Fitting a minibinder to a STAS/SEC14 domain protein

A methionine sits on a surface helix of our target, a STAS/SEC14 domain-containing protein from Bacteroidia. With a leucine and an isoleucine nearby, it forms a greasy patch, and a 64-residue minibinder lays two helices across it. All the structures and binding effects described here come from computation, with no laboratory measurement behind them.

The target sequence is: MKFKYKISPDLKLINEYYYGYFKWNDLINNTLSTRENSLFDETYNVIADFTQAKVILNIKDLDDYIEEYQKYSLIANKCAIIVSESYDTSMAMLFEIQVRIQNAKVFHSHEEACEWLEIDPVLITKE

The starting binder is: DLEEIRQEIVSLGEVLRDLKEEYDNTSESDKEKREEILEQIKSASKQLREAFEIEEELIKEAEQ

Modelled complex:
């Protein structure tokens, strides 16, 4: 598994890229690691790109993930979740619904996510 | 069977995505419509969670 991220203050954006297989604890640890960056700002929007990843969760893991997510105040101002497979969409939608007040939304492309976040997709590094 | 429940999981996820978009596109002043959509979201979410639980049980049975 591999996690990369880029913080762009001029876009008020944190771009996260996930590669390979991830478990619930991996997601939390990766998100927490971005907070150590000197450019981190909790008011920035997030694009979480899972198109190259597979997250191994069941319903119990989802509930635990949401509880930990809220405990650490990991909910961004707006969080665009990008997935490529229909099965992954279903799990991501349950997450979005339960954290909906924190403006999470699921997309199938960076272009759609950028439109929602009102940023020019040309300015985003593709991975 | 396992394939049937996985197809239901996919279908329910699509339903939830459509409902969430409809909710987001409904004016906050139309409180009755928003409440109706929220109830549909709650119902579909419950069904999707149940489908994931059924899938988990079927996977365990197949591994016996």
């Amino acid at each position: 598994m591999k996690f990369k991220y880029k913080i762009s203050p001029d876009l008020k954006l944190i771009n996260e890229y996930y590669y390979g297989y991830f478990k619930w604890n991996d997601l939390i640890n990766n998100t927490l690691s971005t907070r150590e960056n000197s450019l981190f700002d909790e008011t920035y929007n997030v694009i979480a790109d899972f198109t190259q990843a597979k997250v191994i969760l069941n319903i119990k893991d989802l509930d635990d993930y949401i509880e930990e997510y809220q405990k650490y105040s990991l909910i961004a101002n707006k969080c665009a979740i990008i997935v490529s497979e229909s099965y992954d969409t279903s799990m991501a939608m349950l997450f979005e619904i339960q954290v909906r007040i924190q403006n999470a939304k699921v997309f199938h492309s960076h272009e759609e996510a950028c439109e929602w976040l009102e940023i020019d997709p040309v300015l985003i590094t593709k991975e | 069977d396992l394939e049937e429940i996985r197809q239901e999981i996919v279908s329910l996820g699509e339903v939830l995505r459509d409902l969430k978009e409809e909710y987001d596109n409904t004016s906050e002043s139309d409180k009755e419509k928003r409440e109706e959509i929220l109830e549909q979201i709650k119902s579909a979410s419950k069904q999707l969670r149940e489908a994931f639980e059924i899938e988990e049980e079927l996977i365990k049975e197949a591994e016996q």

That methionine is the target's M93, and its neighbours are L94 and I97. Each trial makes one or more replacements in the parent, the best binder so far.

What does L48V do? The binder's L48, on its second helix, rests against the target's S90 and L94. Predicted binding is about the same, and the parent stays. The variant cannot be placed reliably on the target, so we cannot tell whether the shorter valine keeps those contacts.

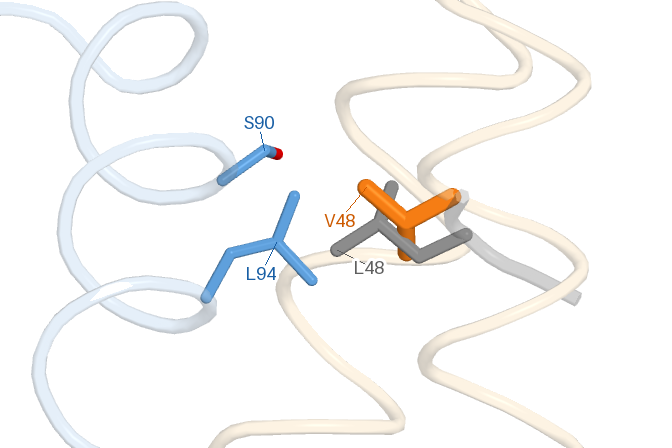
L48V beside S90 and L94, with the old side chain in gray, the new one in orange and target residues in blue. Here and below, any dashes link polar atoms that lie close in one sampled model; the text counts only contacts that most of the models share.

How does E53Y fare, at a second-helix glutamate that only grazes the target's I59? It draws level with the parent in silico and is not kept. Tyrosine does settle against I59, a reminder that an added contact need not bring a gain.

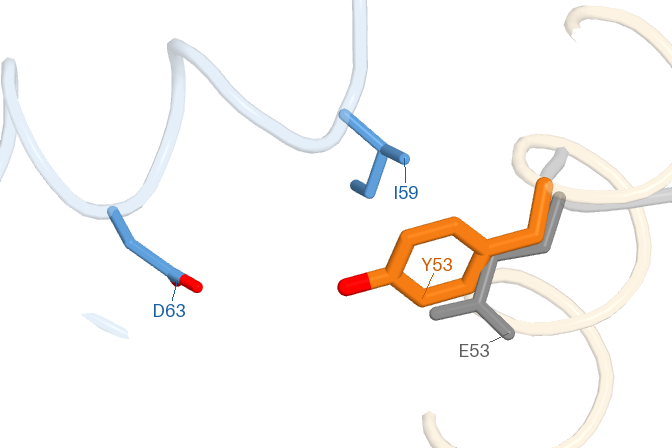
E53Y with the target's I59 and D63.

What about R49H/E55Q? The binder's R49 lies along the target's I59 and L94 and forms a salt bridge with D63, while E55 touches and hydrogen-bonds to the target's Y87. The pair is predicted to bind more weakly. No dependable pose emerges. Histidine, shorter and mostly neutral, would probably lose the salt bridge, but either replacement could be responsible.

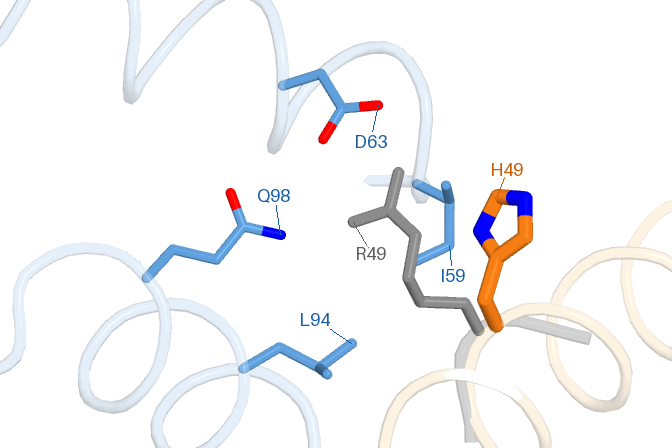
R49H laid onto the earlier design's pose, with the target's I59, D63, L94 and Q98.

What happens with R17M/K20G/S45N? On the first helix, R17 and K20 both touch the target's M93, with R17 hydrogen-bonding to its H108 and K20 pairing with its E96. The binder's S45 brushes the target's L94 and I97. This variant underperforms in silico, and its placement is uncertain. Glycine gives up a charged side chain and tends to loosen helices, which is one plausible cause.

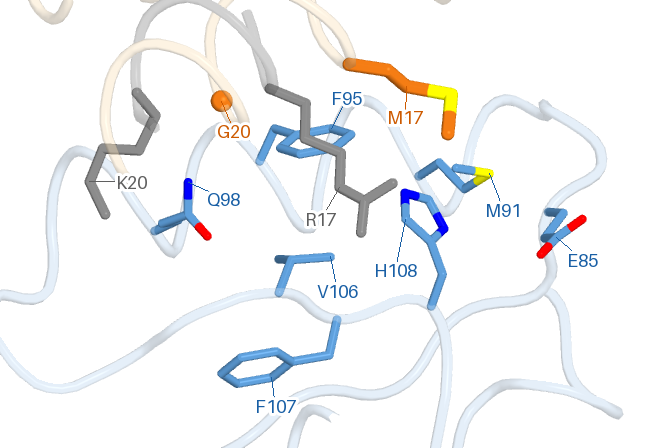
R17M and K20G, with target residues including M91, F95, V106 and H108.

Does F52M make a difference? The binder's F52 nestles among the target's I59, Y87, S90, M91 and L94. Predicted binding hardly changes, and phenylalanine stays. Methionine may supply similar hydrophobic bulk, though there is no trustworthy pose to confirm it.

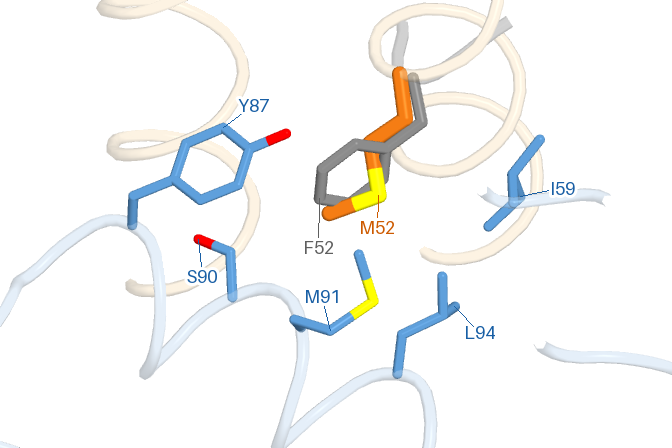
F52M among the target's I59, Y87, S90, M91 and L94.

And R17F, at the arginine that touches the target's M93 and hydrogen-bonds to H108? It outperforms the parent in silico and takes its place. The ring lies against M93, V106 and H108, suggesting that this part of the target suits a broad nonpolar face better than a charged group. Elsewhere, the binder's E56 now touches and hydrogen-bonds to the target's N58, and the binder's D24 comes close to the target's similarly charged E96.

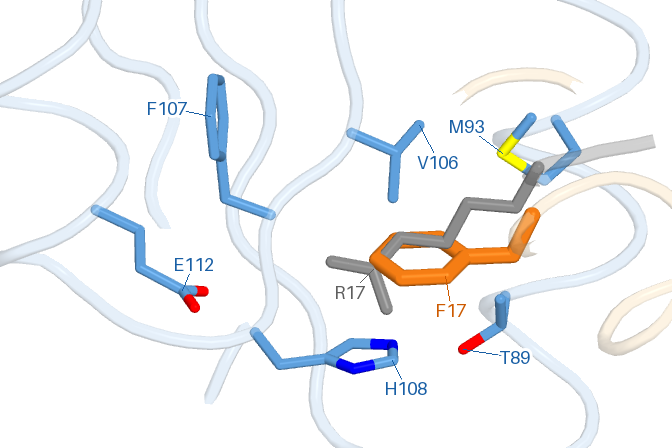
R17F with target residues including M93, V106 and H108.

What comes of R6F/K20I/F52V? The binder's R6 skims the target's Y87, K20 contacts the target's M93 and salt-bridges to E96, and F52 occupies the pocket around the target's M91. Predicted binding is far weaker. With no reliable pose, the cause is open, but isoleucine cannot make a salt bridge and valine probably underfills the pocket.

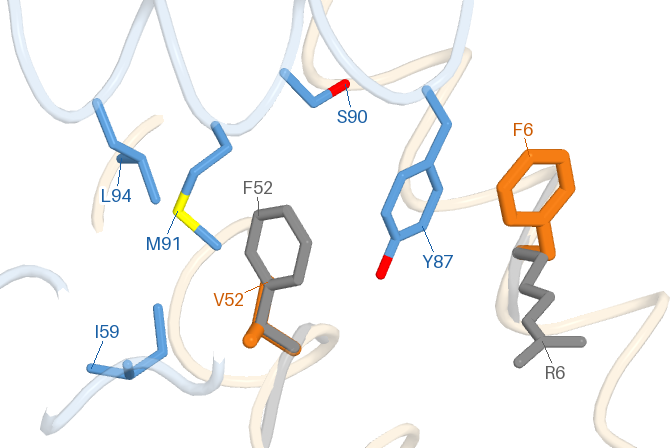
F52V and R6F laid onto the earlier design's pose, with the target's I59, Y87, S90, M91 and L94.

How does F17L/I41F compare? In the parent, F17 spans the target's M93, V106 and H108, and I41 meets the target's I97. The variant underperforms in silico. F41 still meets I97, but L17 reaches only the target's T89 and M93. New hydrogen bonds form elsewhere, while the binder's K20 and R49 slip off M93 and L94, respectively. Losing the ring's reach is a likely cost, though the replacements are not separated.

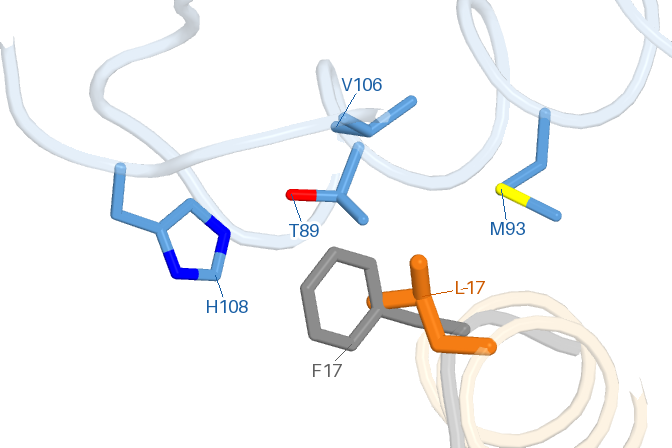
F17L with the target's T89, M93, V106 and H108.

What is the effect of Y23V/F52S? The binder's Y23 has no lasting contact with the target, whereas F52 sits in its pocket. Together the replacements are predicted to weaken binding. Of the target's pocket residues, S52 touches only I59, and V23 stays out of contact. A small polar side chain probably leaves too much space empty, although Y23V could also affect the binder's own fold.

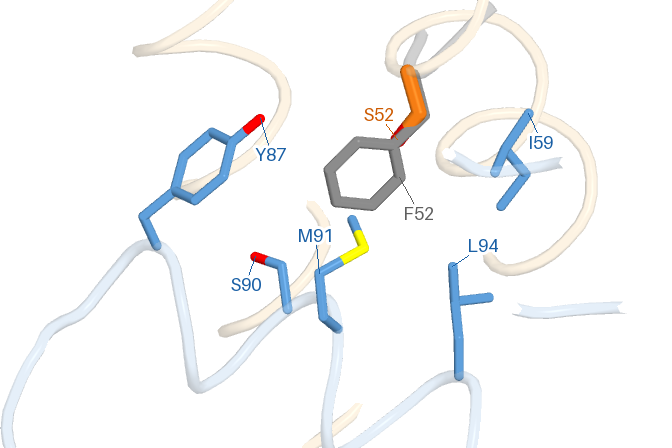
F52S among the target's I59, Y87, S90, M91 and L94.

What about F17I/I41K, replacing the ring on the target's M93, V106 and H108 and the isoleucine on its I97? The parent outperforms this variant in silico. The new contacts cannot be read with confidence. Isoleucine may cover less surface than the ring, and lysine's charge may sit poorly beside I97.

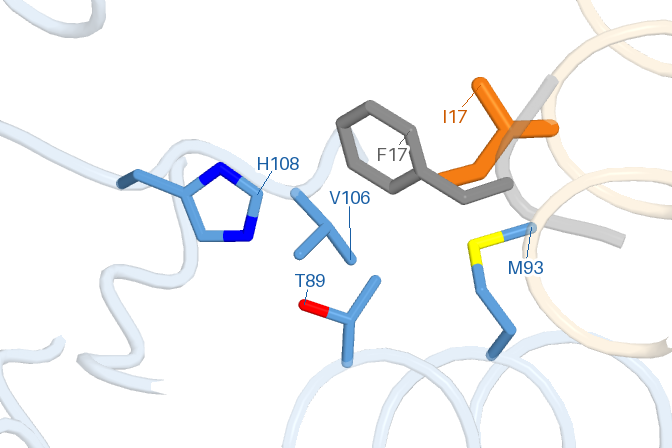
F17I with the target's T89, M93, V106 and H108.

How does F17H do on its own, at the same spot against the target's M93, V106 and H108? It is predicted to bind more weakly. Histidine keeps only M93, and the binder's E56 loses its hydrogen bond to the target's N58. Being aromatic is apparently not enough, and phenylalanine's greater size and hydrophobicity seem to count.

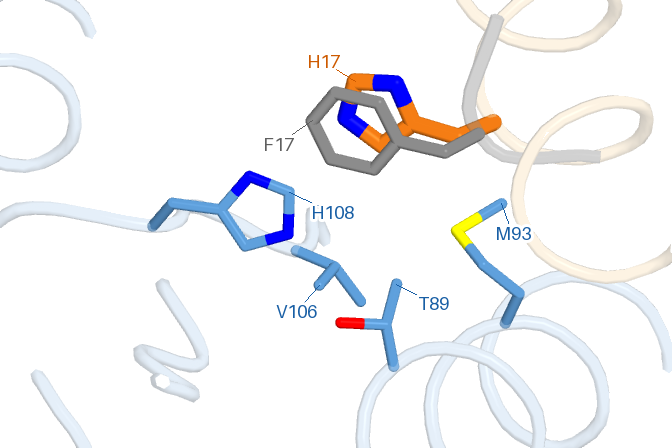
F17H with the target's T89, M93, V106 and H108.

What follows from E3A/F17R/K20I? The binder's E3 makes no regular target contact, F17 covers the patch around the target's V106, and K20 engages the target's M93 and E96. The variant underperforms by a wide margin in silico and has no well-defined pose. Returning to arginine presumably undoes the earlier gain. K20I has now appeared in two large losses, which hints that the salt bridge matters without proving it.

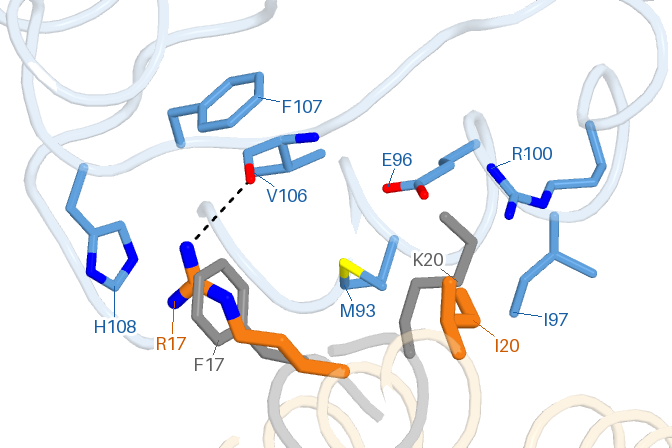
F17R and K20I, with target residues including M93, E96, V106 and H108.

What does E21R/S45V do? The binder's E21 forms a salt bridge with the target's K105, and S45 lightly touches the target's L94 and I97. This pair is predicted to bind far more tightly and becomes the parent. V45 presses against L94 and I97, plausibly a better match for them than a polar serine. R21 makes no consistent contact here, and the binder's K20 keeps its salt bridge to the target's E96 but no longer rests against it. The contacts point to valine, yet the trial cannot divide the credit.

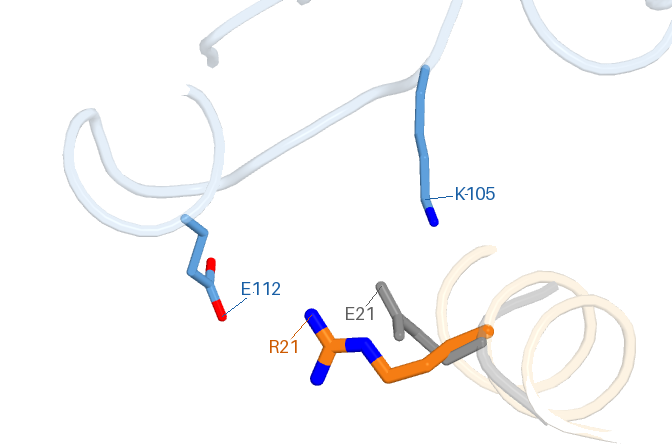
E21R with the target's K105 and E112.

How about D1G/L38Q/F52Y? The binder's D1 and L38 have no steady partners on the target, while F52 touches its I59, Y87, S90, M91 and L94. The variant outperforms the parent in silico, and all three replacements are carried forward. Y52 gives up Y87 and S90, keeps I59, M91 and L94, and hydrogen-bonds to the backbone of M91. A pocket-filling ring with a polar anchor is a reasonable explanation, though the other replacements may contribute.

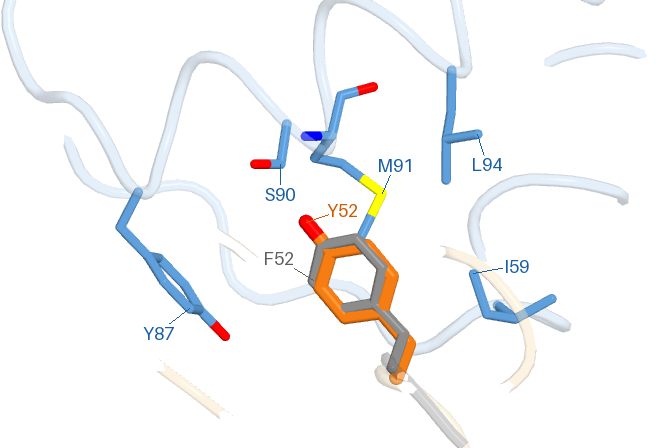
F52Y among the target's I59, Y87, S90, M91 and L94.

What happens with G1D/R21E/Y52F? The binder's G1 is out of contact, and Y52 holds its pocket and hydrogen bond. In this parent, R21 lies against the target's K105, despite their like charges, and hydrogen-bonds to the backbone of the target's V106. The variant is predicted to bind far more weakly. Neither D1 nor E21 engages the target, and F52 recovers its old contacts but lacks the hydrogen bond. The binder's G13 gains a backbone hydrogen bond to the target's S90. Losing both bonds to the target's backbone may explain the drop, so R21 could matter more than it first appears to.

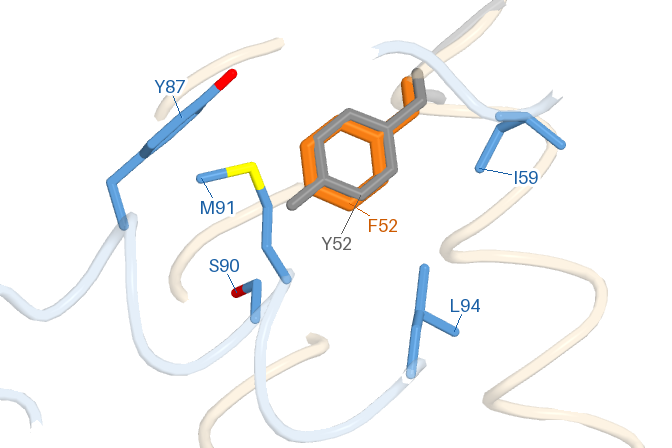
Y52F among the target's I59, Y87, S90, M91 and L94.

How does I9L/R21I/L48V fare? The binder's I9 touches the target's Y87 and makes a backbone hydrogen bond to S90, R21 meets the target's K105 and V106, and L48 rests on the target's S90 and L94. It underperforms in silico. L9 preserves the old contacts, I21 loses touch with the target, and V48 retains only L94. New hydrogen bonds to the target's T89 and S90 do not compensate. Since L48V alone is about neutral in the starting binder, losing the arginine is the leading suspect.

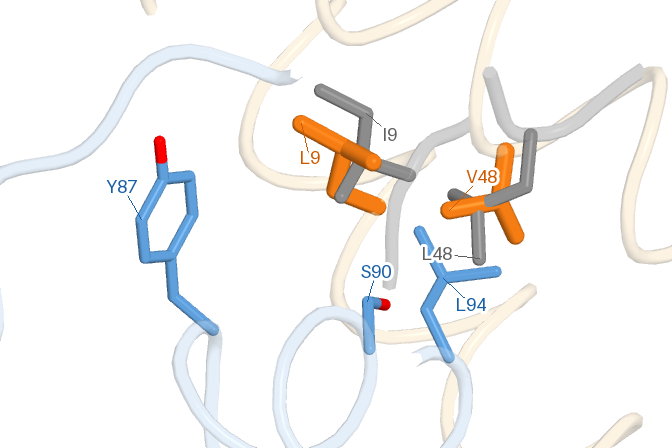
I9L and L48V with the target's Y87, S90 and L94.

The best design overall carries D1G/R17F/E21R/L38Q/S45V/F52Y. It is predicted to bind far more tightly than the start, with a confidently modelled interface.

Its sequence is: GLEEIRQEIVSLGEVLFDLKREYDNTSESDKEKREEIQEQIKSAVKQLREAYEIEEELIKEAEQ

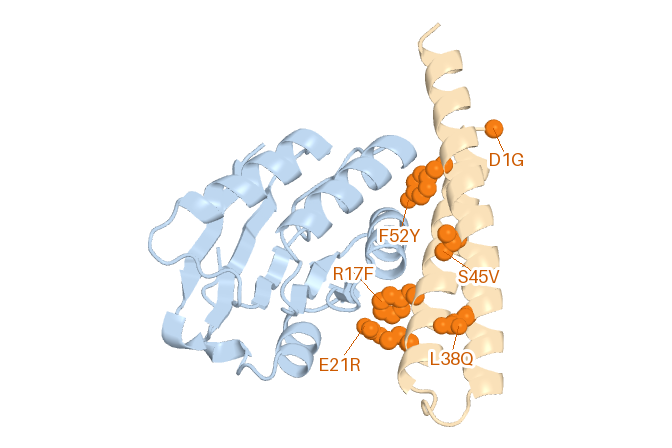
The whole final complex, with the target in pale blue, the binder in pale orange and side chains that differ from the start as orange spheres.

For this target, the predictions favor nonpolar cover over M93, L94 and I97, with an aromatic ring on each binder helix. Phenylalanine at binder position 17, reaching the target's V106 and H108, has the most direct support. Tyrosine at 52, valine at 45 and arginine at 21 are favored too, although each arrives alongside other replacements. The binder's L16, I41 and L48 complete the hydrophobic face, and its R6, I9, V10 and E55 surround the target's Y87. At the edges, the binder's positive K20 and R49 pair with the target's E96 and D63.

The predictions disfavor histidine or arginine at 17. On the less certain evidence of combined replacements, they also argue against leucine or isoleucine there, a small residue at 52, lysine at 41, giving up R21, or removing the charge at 20 or 49.